# Nanobody side chains at the surface of an Hpt domain

The target, an Hpt domain-containing protein from a Chitinophagaceae bacterium: MSEDLIDYSFLEELSGGAPQYKYDILGIFLDTMNEGLHNLANHITSDDFEAIEKQAHALKSPSGIVKVKGMHEIFQKIEHLGRERTGKEEIMQLFAEVQSTYQAAKPILEEERAKNEKLLDKEE

The starting nanobody (VHH): QVQLQESGGGLVQPGGSLRLSCIASGRTSSILSMGWFRQVPGKERTFVSGILFRDDKAYYVNSVKGRFTISRDRAKNTVYLQMNSLKPEDTAVYYCAAASADVSELYWGQGTQVTVSS

Computed backbone of the complex, before any changes:
């Protein structure tokens, strides 16, 4: 059992277990993280604290629904530091942690999404 | 914090229609989705319908597909459930629910009774 990393309980409650709803939410999470983490790295490199705040805010939203260990809290901290226009070294450390966590979670989430796609074929 | 207020429940004959409304207030900018659940006494709440705020895509439990339509008025922070072709088995308390980025729990309304009976 490898999956203390991802807590699906809120996704299940929100979606009522509906495979289409879960499939779409997981897809949005993956798309948002793939694009958003790339953009956040660029904003950190550019010292663009306003963009850091906005990007972290956008990444925080889906992390509240698809609960990967610690990600929501990390984005919340990055958002706060970006809003205060301070703490670049701490932002860099938090970003490294969240990037590492997402890389571990990504294949697990992709497998879960594929499982729900297969269930959609059966419900037709 | 988000507050939800349902309205529109009532007594209706089989084949009839009702429109439920749920107005969200408070910190509504953090809401990611809203939906409807229903509960029959002695049983758990069950999913009826949901709408994702990102693209307004709608989701339904199979038993209500084609009869119920969820929609949203962005300007009024309101979600609607249009319930057509109502059946006695749709009788339940209907709860509005919202998922917010700030907490890993659903916000719930107070519930509104829908009774489908001759």
């Amino acid at each position: 059992m490898s999956e203390d990393l991802i807590d699906y309980s809120f996704l299940e409650e929100l979606s009522g277990g509906a495979p289409q709803y879960k499939y779409d939410i997981l897809g949005i999470f993956l798309d948002t993280m793939n694009e958003g983490l790339h953009n956040l790295a660029n904003h950190i490199t550019s010292d663009d604290f306003e963009a850091i705040e906005k990007q972290a805010h956008a990444l925080k939203s889906p992390s509240g629904i698809v609960k990967v260990k610690g990600m929501h809290e990390i984005f919340q901290k990055i958002e706060h530091l970006g809003r205060e226009r301070t703490g670049k070294e701490e932002i860099m450390q938090l970003f490294a942690e969240v990037q590492s966590t997402y890389q571990a979670a990504k294949p697990i989430l992709e497998e879960e999404r594929a499982k729900n796609e297969k269930l959609l074929d059966k419900e037709e | 914090q988000v507050q939800l207020q349902e309205s529109g429940g009532g007594l209706v004959q089989p084949g009839g229609s009702l429109r439920l409304s749920c107005i969200a207030s408070g910190r509504t900018s953090s809401i990611l989705s809203m939906g409807w659940f229903r509960q029959v006494p002695g049983k758990e709440r069950t999913f009826v319908s949901g709408i994702l705020f990102r693209d307004d895509k709608a989701y339904y439990v199979n038993s209500v597909k084609g009869r119920f339509t969820i929609s949203r008025d962005r300007a009024k922070n309101t979600v609607y459930l249009q319930m057509n072709s109502l059946k006695p088995e749709d009788t339940a308390v209907y709860y509005c629910a919202a998922a917010s980025a700030d907490v890993s729990e659903l916000y719930w309304g107070q519930g509104t009774q829908v009774t489908v009976s001759s």

The site was mostly helical. The nanobody's CDR3 lay against target Phe10, Glu13 and Leu14 and the stretch from Ser61 to Lys67, while CDR1 touched target Ile65. CDR2 faced target Gln20, Tyr21, Asp24 and Ile28, with framework Phe47 alongside. Residues are numbered sequentially along each chain, without an antibody numbering scheme.

All structures and effects described here were predicted by computer and assessed at the interface, not measured. Each candidate carried one substitution and was compared with the reference, the best design up to that point.

## The base of CDR2

Valine in place of Ile51 was expected to leave affinity about the same. Both side chains only grazed target Tyr21, so the missing methyl group probably had little to do there. The starting design remained the reference.

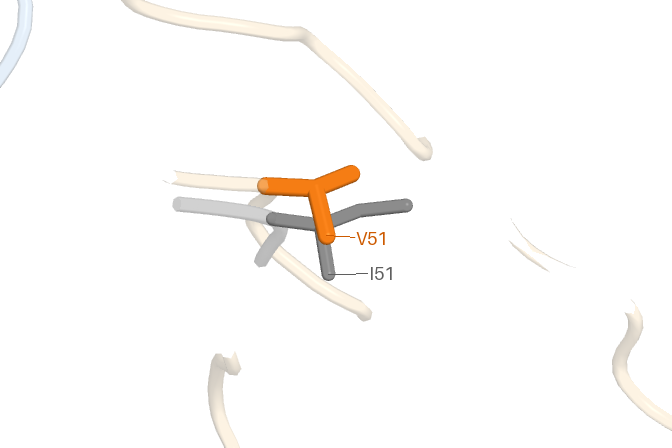
Valine in place of Ile51, with no target residue near enough to draw; close-ups show the old side chain in gray, the new in orange and target residues in blue. Here and below, any dashes link polar atoms that lie close in one sampled model; the text follows the consensus of the predictions, so the two can differ.

## CDR3 and the surface around target Phe10

Aspartate in place of Ser100 was expected to enhance affinity greatly. Serine had made no steady contact, and aspartate merely brushed target Phe10. Nearby, however, binder Ala101 gained packing against target Ile65, and binder Ser104 against target Phe10. This suggested an indirect effect on how the loop sat. The candidate became the reference.

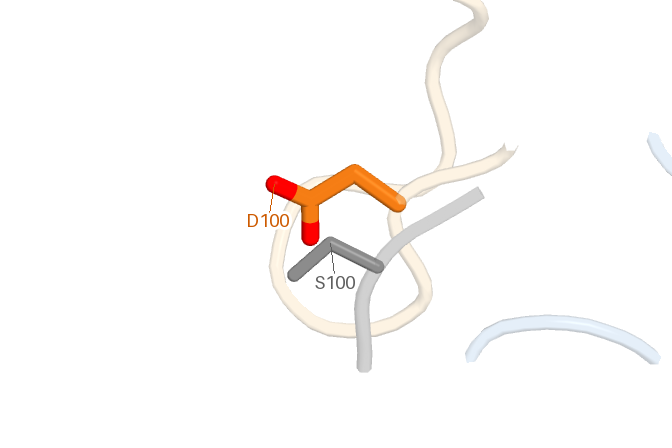
Aspartate in place of Ser100, with no target residue close enough to show.

With tryptophan in place of Leu106, predicted affinity fell sharply. Like leucine, it rested on target Phe10, Glu13 and Leu14, and it added a hydrogen bond to Glu13. Binder Ser104, though, lost its packing on target Lys67. The bulky ring may have disturbed the loop's fit, and leucine was kept.

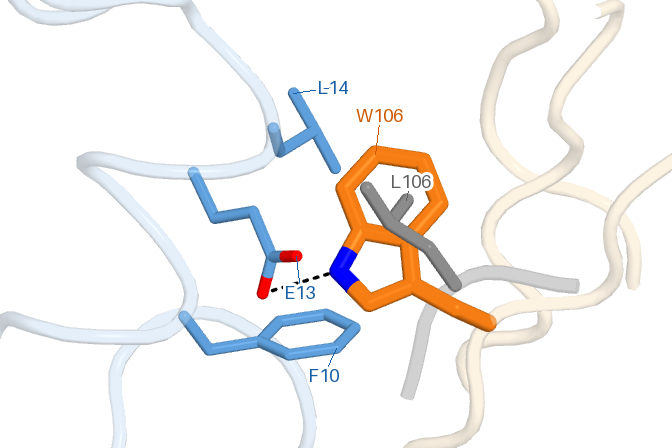
Tryptophan in place of Leu106, beside target Phe10, Glu13 and Leu14.

Leucine in place of Ala101 was expected to reduce affinity. It still touched target Ile65, but a backbone hydrogen bond replaced the packing on target Ser61. Binder Ser104 exchanged its packing on target Phe10 and Lys67 for Gly64, and CDR2 gained contacts with target Gln20 and Ile28. The larger side chain seemed to shift the binder unfavorably, so alanine stayed.

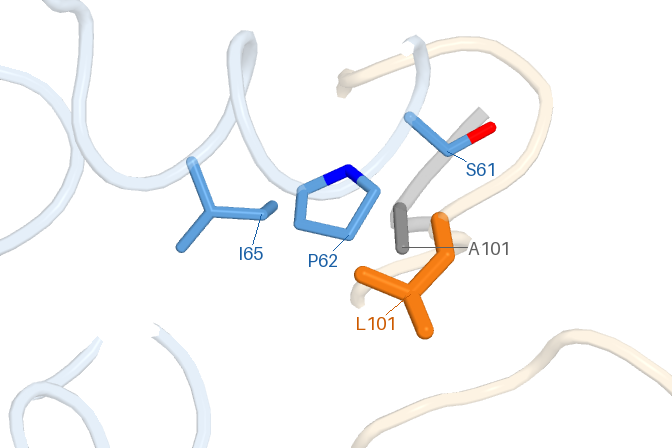
Leucine in place of Ala101 near target Ser61, Pro62 and Ile65, with the old binder overlaid on the new pose.

Glutamine in place of Asp100 lowered the expected affinity and was not retained. The longer, neutral side chain found no steady partner. Binder Ala101 lost target Ile65 and binder Leu106 lost target Leu14, again suggesting that position 100 acted through the rest of the loop.

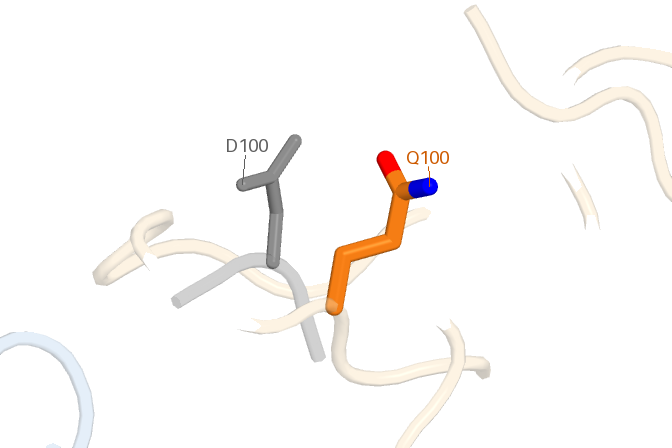
Glutamine in place of Asp100, with no target residue within drawing range.

## CDR2 beside target Ile28

Proline in place of Arg54 made little difference to predicted affinity. Arginine had leaned on target Ile28, whereas proline made no lasting contact. That packing was apparently dispensable, but with nothing gained the reference stood.

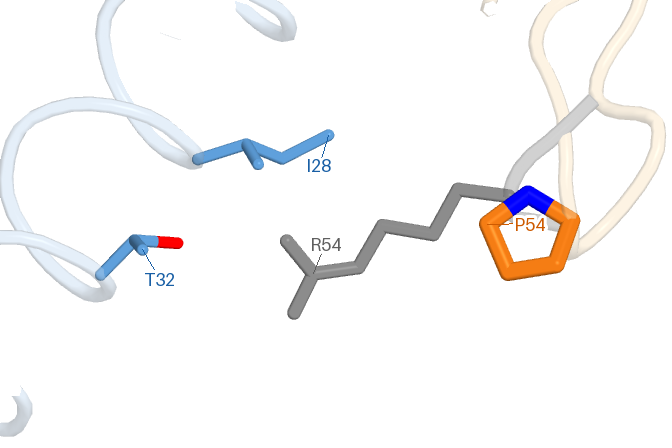
Proline in place of Arg54, near target Ile28 and Thr32.

## CDR3 at position 100

Glutamate in place of Asp100 was expected to reduce affinity. It kept the charge but had no steady target contact. Although binder Ala99 gained packing on target Phe10, binder Ala101 lost target Ile65, and a hydrogen bond from binder Ser33 to target Tyr21 disappeared.

Aspartate stayed, having outperformed serine, glutamine and glutamate. A carboxylate held close to the backbone can help organize a loop, which would fit these results, though the contacts did not establish that mechanism.

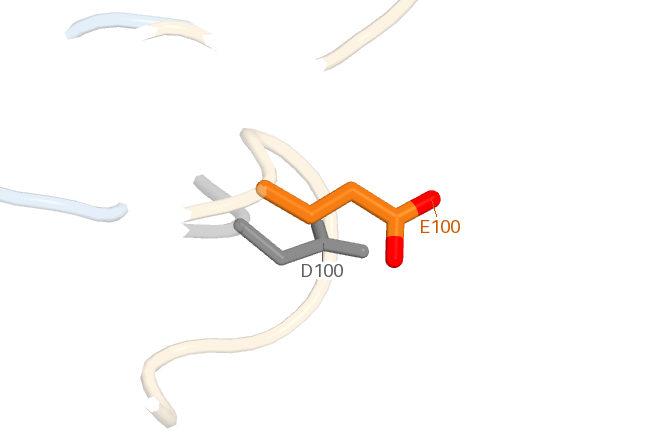
Glutamate in place of Asp100, with no target residue near enough to appear.

## CDR1 and CDR2 around target Tyr21 and Ile25

Tyrosine in place of Leu32 was expected to enhance affinity. Leucine had touched target Ser61 and Ile65; tyrosine gave up Ser61 and spanned Ile25 and Ile65. Its broad ring plausibly covered these hydrophobic side chains better. This candidate, which also carried Asp100, became the reference.

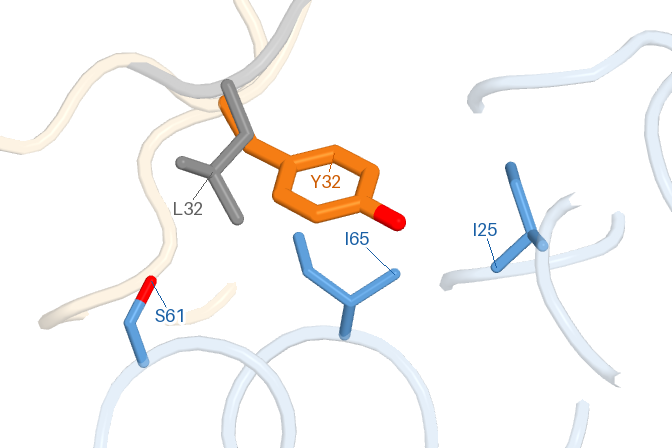
Tyrosine in place of Leu32, with target Ile25, Ser61 and Ile65.

Alanine in place of Ile51 left predicted affinity essentially unchanged. Contact with target Tyr21 remained marginal, and a new backbone hydrogen bond from binder Ala101 to target His72 brought no clear benefit. As with valine, size here seemed to matter little, and isoleucine remained.

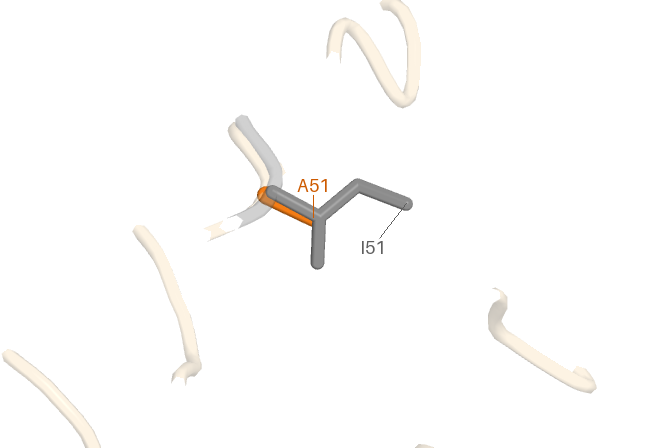
Alanine in place of Ile51, with no target residue close enough to include.

For leucine in place of Arg54, no appreciable change in affinity was expected. Leucine lay against target Ile28 as arginine had. Together with proline, it suggested that neither positive charge nor this contact was important. The reference was unchanged.

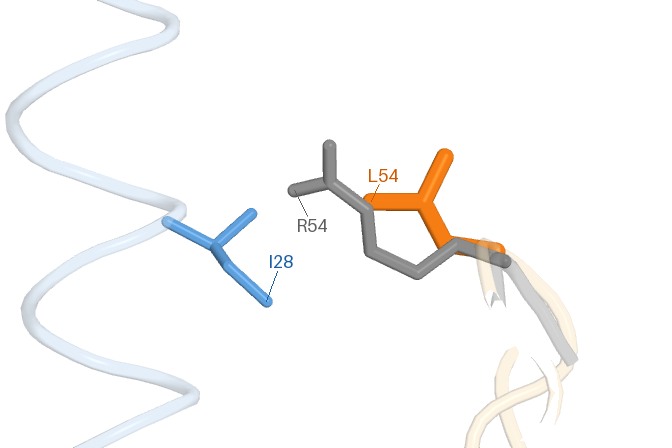
Leucine in place of Arg54, next to target Ile28.

Tyrosine in place of Ser33 was expected to reduce affinity severely. Serine had formed a hydrogen bond with target Tyr21. The tyrosine candidate could not be placed on the target with confidence, so its contacts could not explain the result. A ring may have been too large for this spot, but that remained conjecture. Serine was kept.

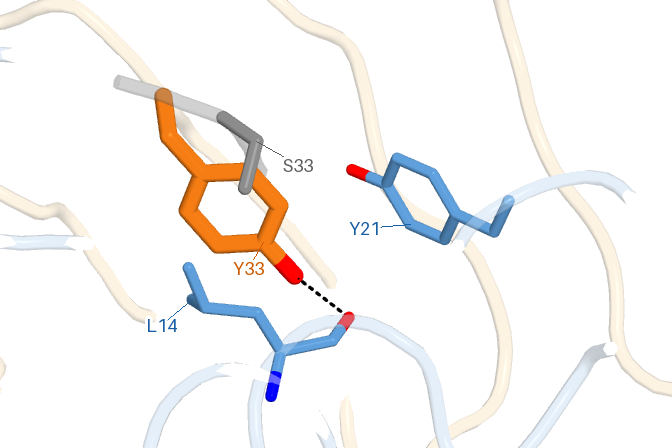
Tyrosine in place of Ser33, shown with target Leu14 and Tyr21.

## CDR3 against target Ser61

Serine in place of Ala101 had little effect on expected affinity and was not carried forward. It preserved the packing on target Ser61 and Ile65 and added a hydrogen bond to Ser61, while binder Ser104 gained one to target Lys67. Such bonds may only repay the cost of displacing water. Set beside leucine, serine suggested that staying small was what mattered here.

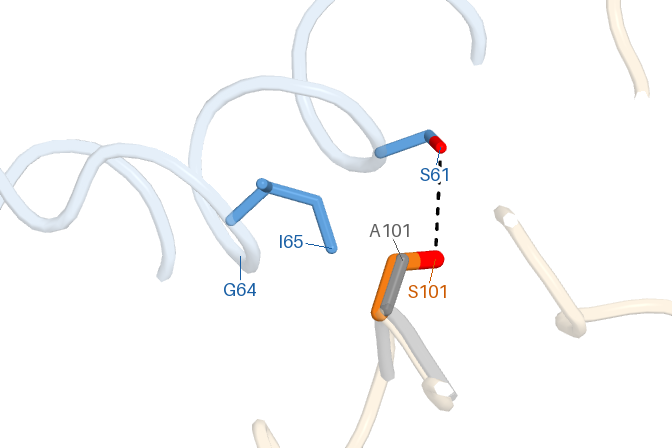
Serine in place of Ala101, beside target Ser61, Gly64 and Ile65.

## CDR2 against target Tyr21

A large drop in affinity was predicted for tyrosine in place of Leu52. Leucine had nestled against target Tyr21 and Ile25, whereas tyrosine met Tyr21 and Ile28. Binder Tyr32, Ala99 and Ala101 also lost their packing on target Ile25, Leu14 and Ile65, respectively. The ring may have wedged the surfaces apart, and leucine stayed.

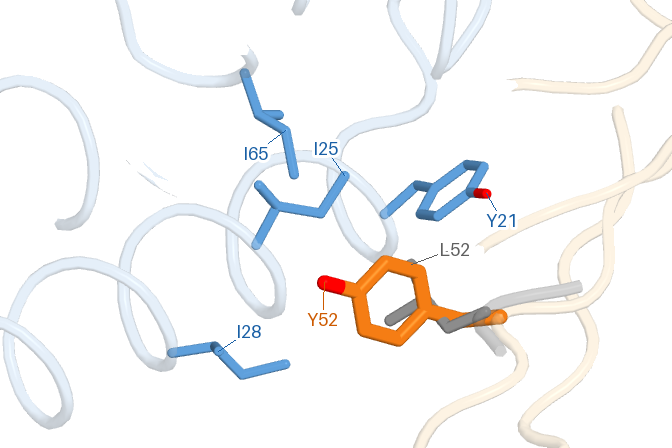
Tyrosine in place of Leu52, among target Tyr21, Ile25, Ile28 and Ile65.

## CDR3 near target Phe10 and Lys67

Lysine in place of Glu105 was expected to bind about as tightly as the reference, despite the reversed charge. Either residue only skimmed target Phe10, probably leaving its charge in solvent. Hydrogen bonds appeared from binder Asn62 to target Glu123 and from binder Ser104 to target Lys67, without clear benefit. Glutamate remained.

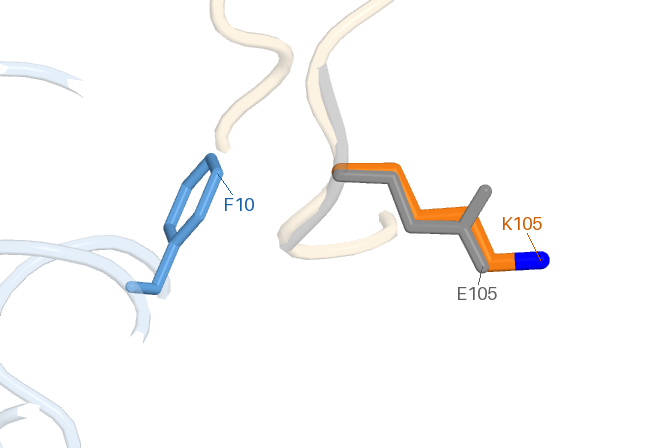
Lysine in place of Glu105, near target Phe10.

Tryptophan in place of Ser104 was expected to reduce affinity markedly. It kept serine's packing on target Phe10 and Lys67 and the hydrogen bond to the Gly64 backbone. It also packed against target Gly64 and His72 and bonded to the Ser63 backbone. Elsewhere, binder Tyr32 gained target Leu14, but both Tyr32 and binder Leu52 lost target Ile25, and binder Ala101 lost target Ile65. Local gains apparently came at the expense of the wider hydrophobic fit, so serine was retained.

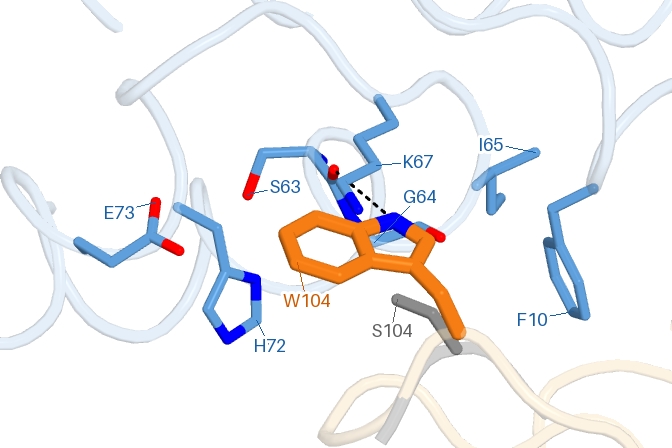
Tryptophan in place of Ser104, with target Phe10, Ser63, Gly64, Ile65, Lys67, His72 and Glu73.

## The assembled interface

The best design combined aspartate in place of Ser100 with tyrosine in place of Leu32. Its interface was modelled with confidence, and it was expected to bind far more tightly than the starting nanobody.

Its sequence: QVQLQESGGGLVQPGGSLRLSCIASGRTSSIYSMGWFRQVPGKERTFVSGILFRDDKAYYVNSVKGRFTISRDRAKNTVYLQMNSLKPEDTAVYYCAAADADVSELYWGQGTQVTVSS

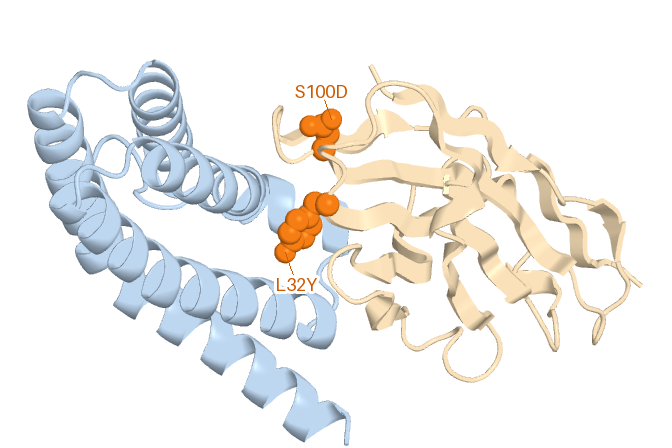
The final complex, with the target in pale blue, the binder in pale orange and side chains that differ from the start as orange spheres.

## What this target wanted from a binder

The predictions favored closely fitted hydrophobic packing: on the binder, an aromatic ring at position 32 across target Ile25 and Ile65, leucine at 52 against target Tyr21 and Ile25, and leucine at 106 over target Phe10 and Leu14. They favored small residues at binder positions 33, 101 and 104, and aspartate at 100, probably to shape CDR3.

Binder positions 51, 54 and 105 tolerated the changes tried. Binder Phe47, Tyr59, Ala99 and Lys57, which formed a salt bridge with target Asp24, also contributed contacts, but their importance went untested.

The predictions argued against lengthening Asp100, putting leucine at 101, or placing large rings at 33, 52, 104 or 106. Extra hydrogen bonds did not by themselves raise expected affinity, and added bulk was favored only at position 32, where it reached more hydrophobic surface.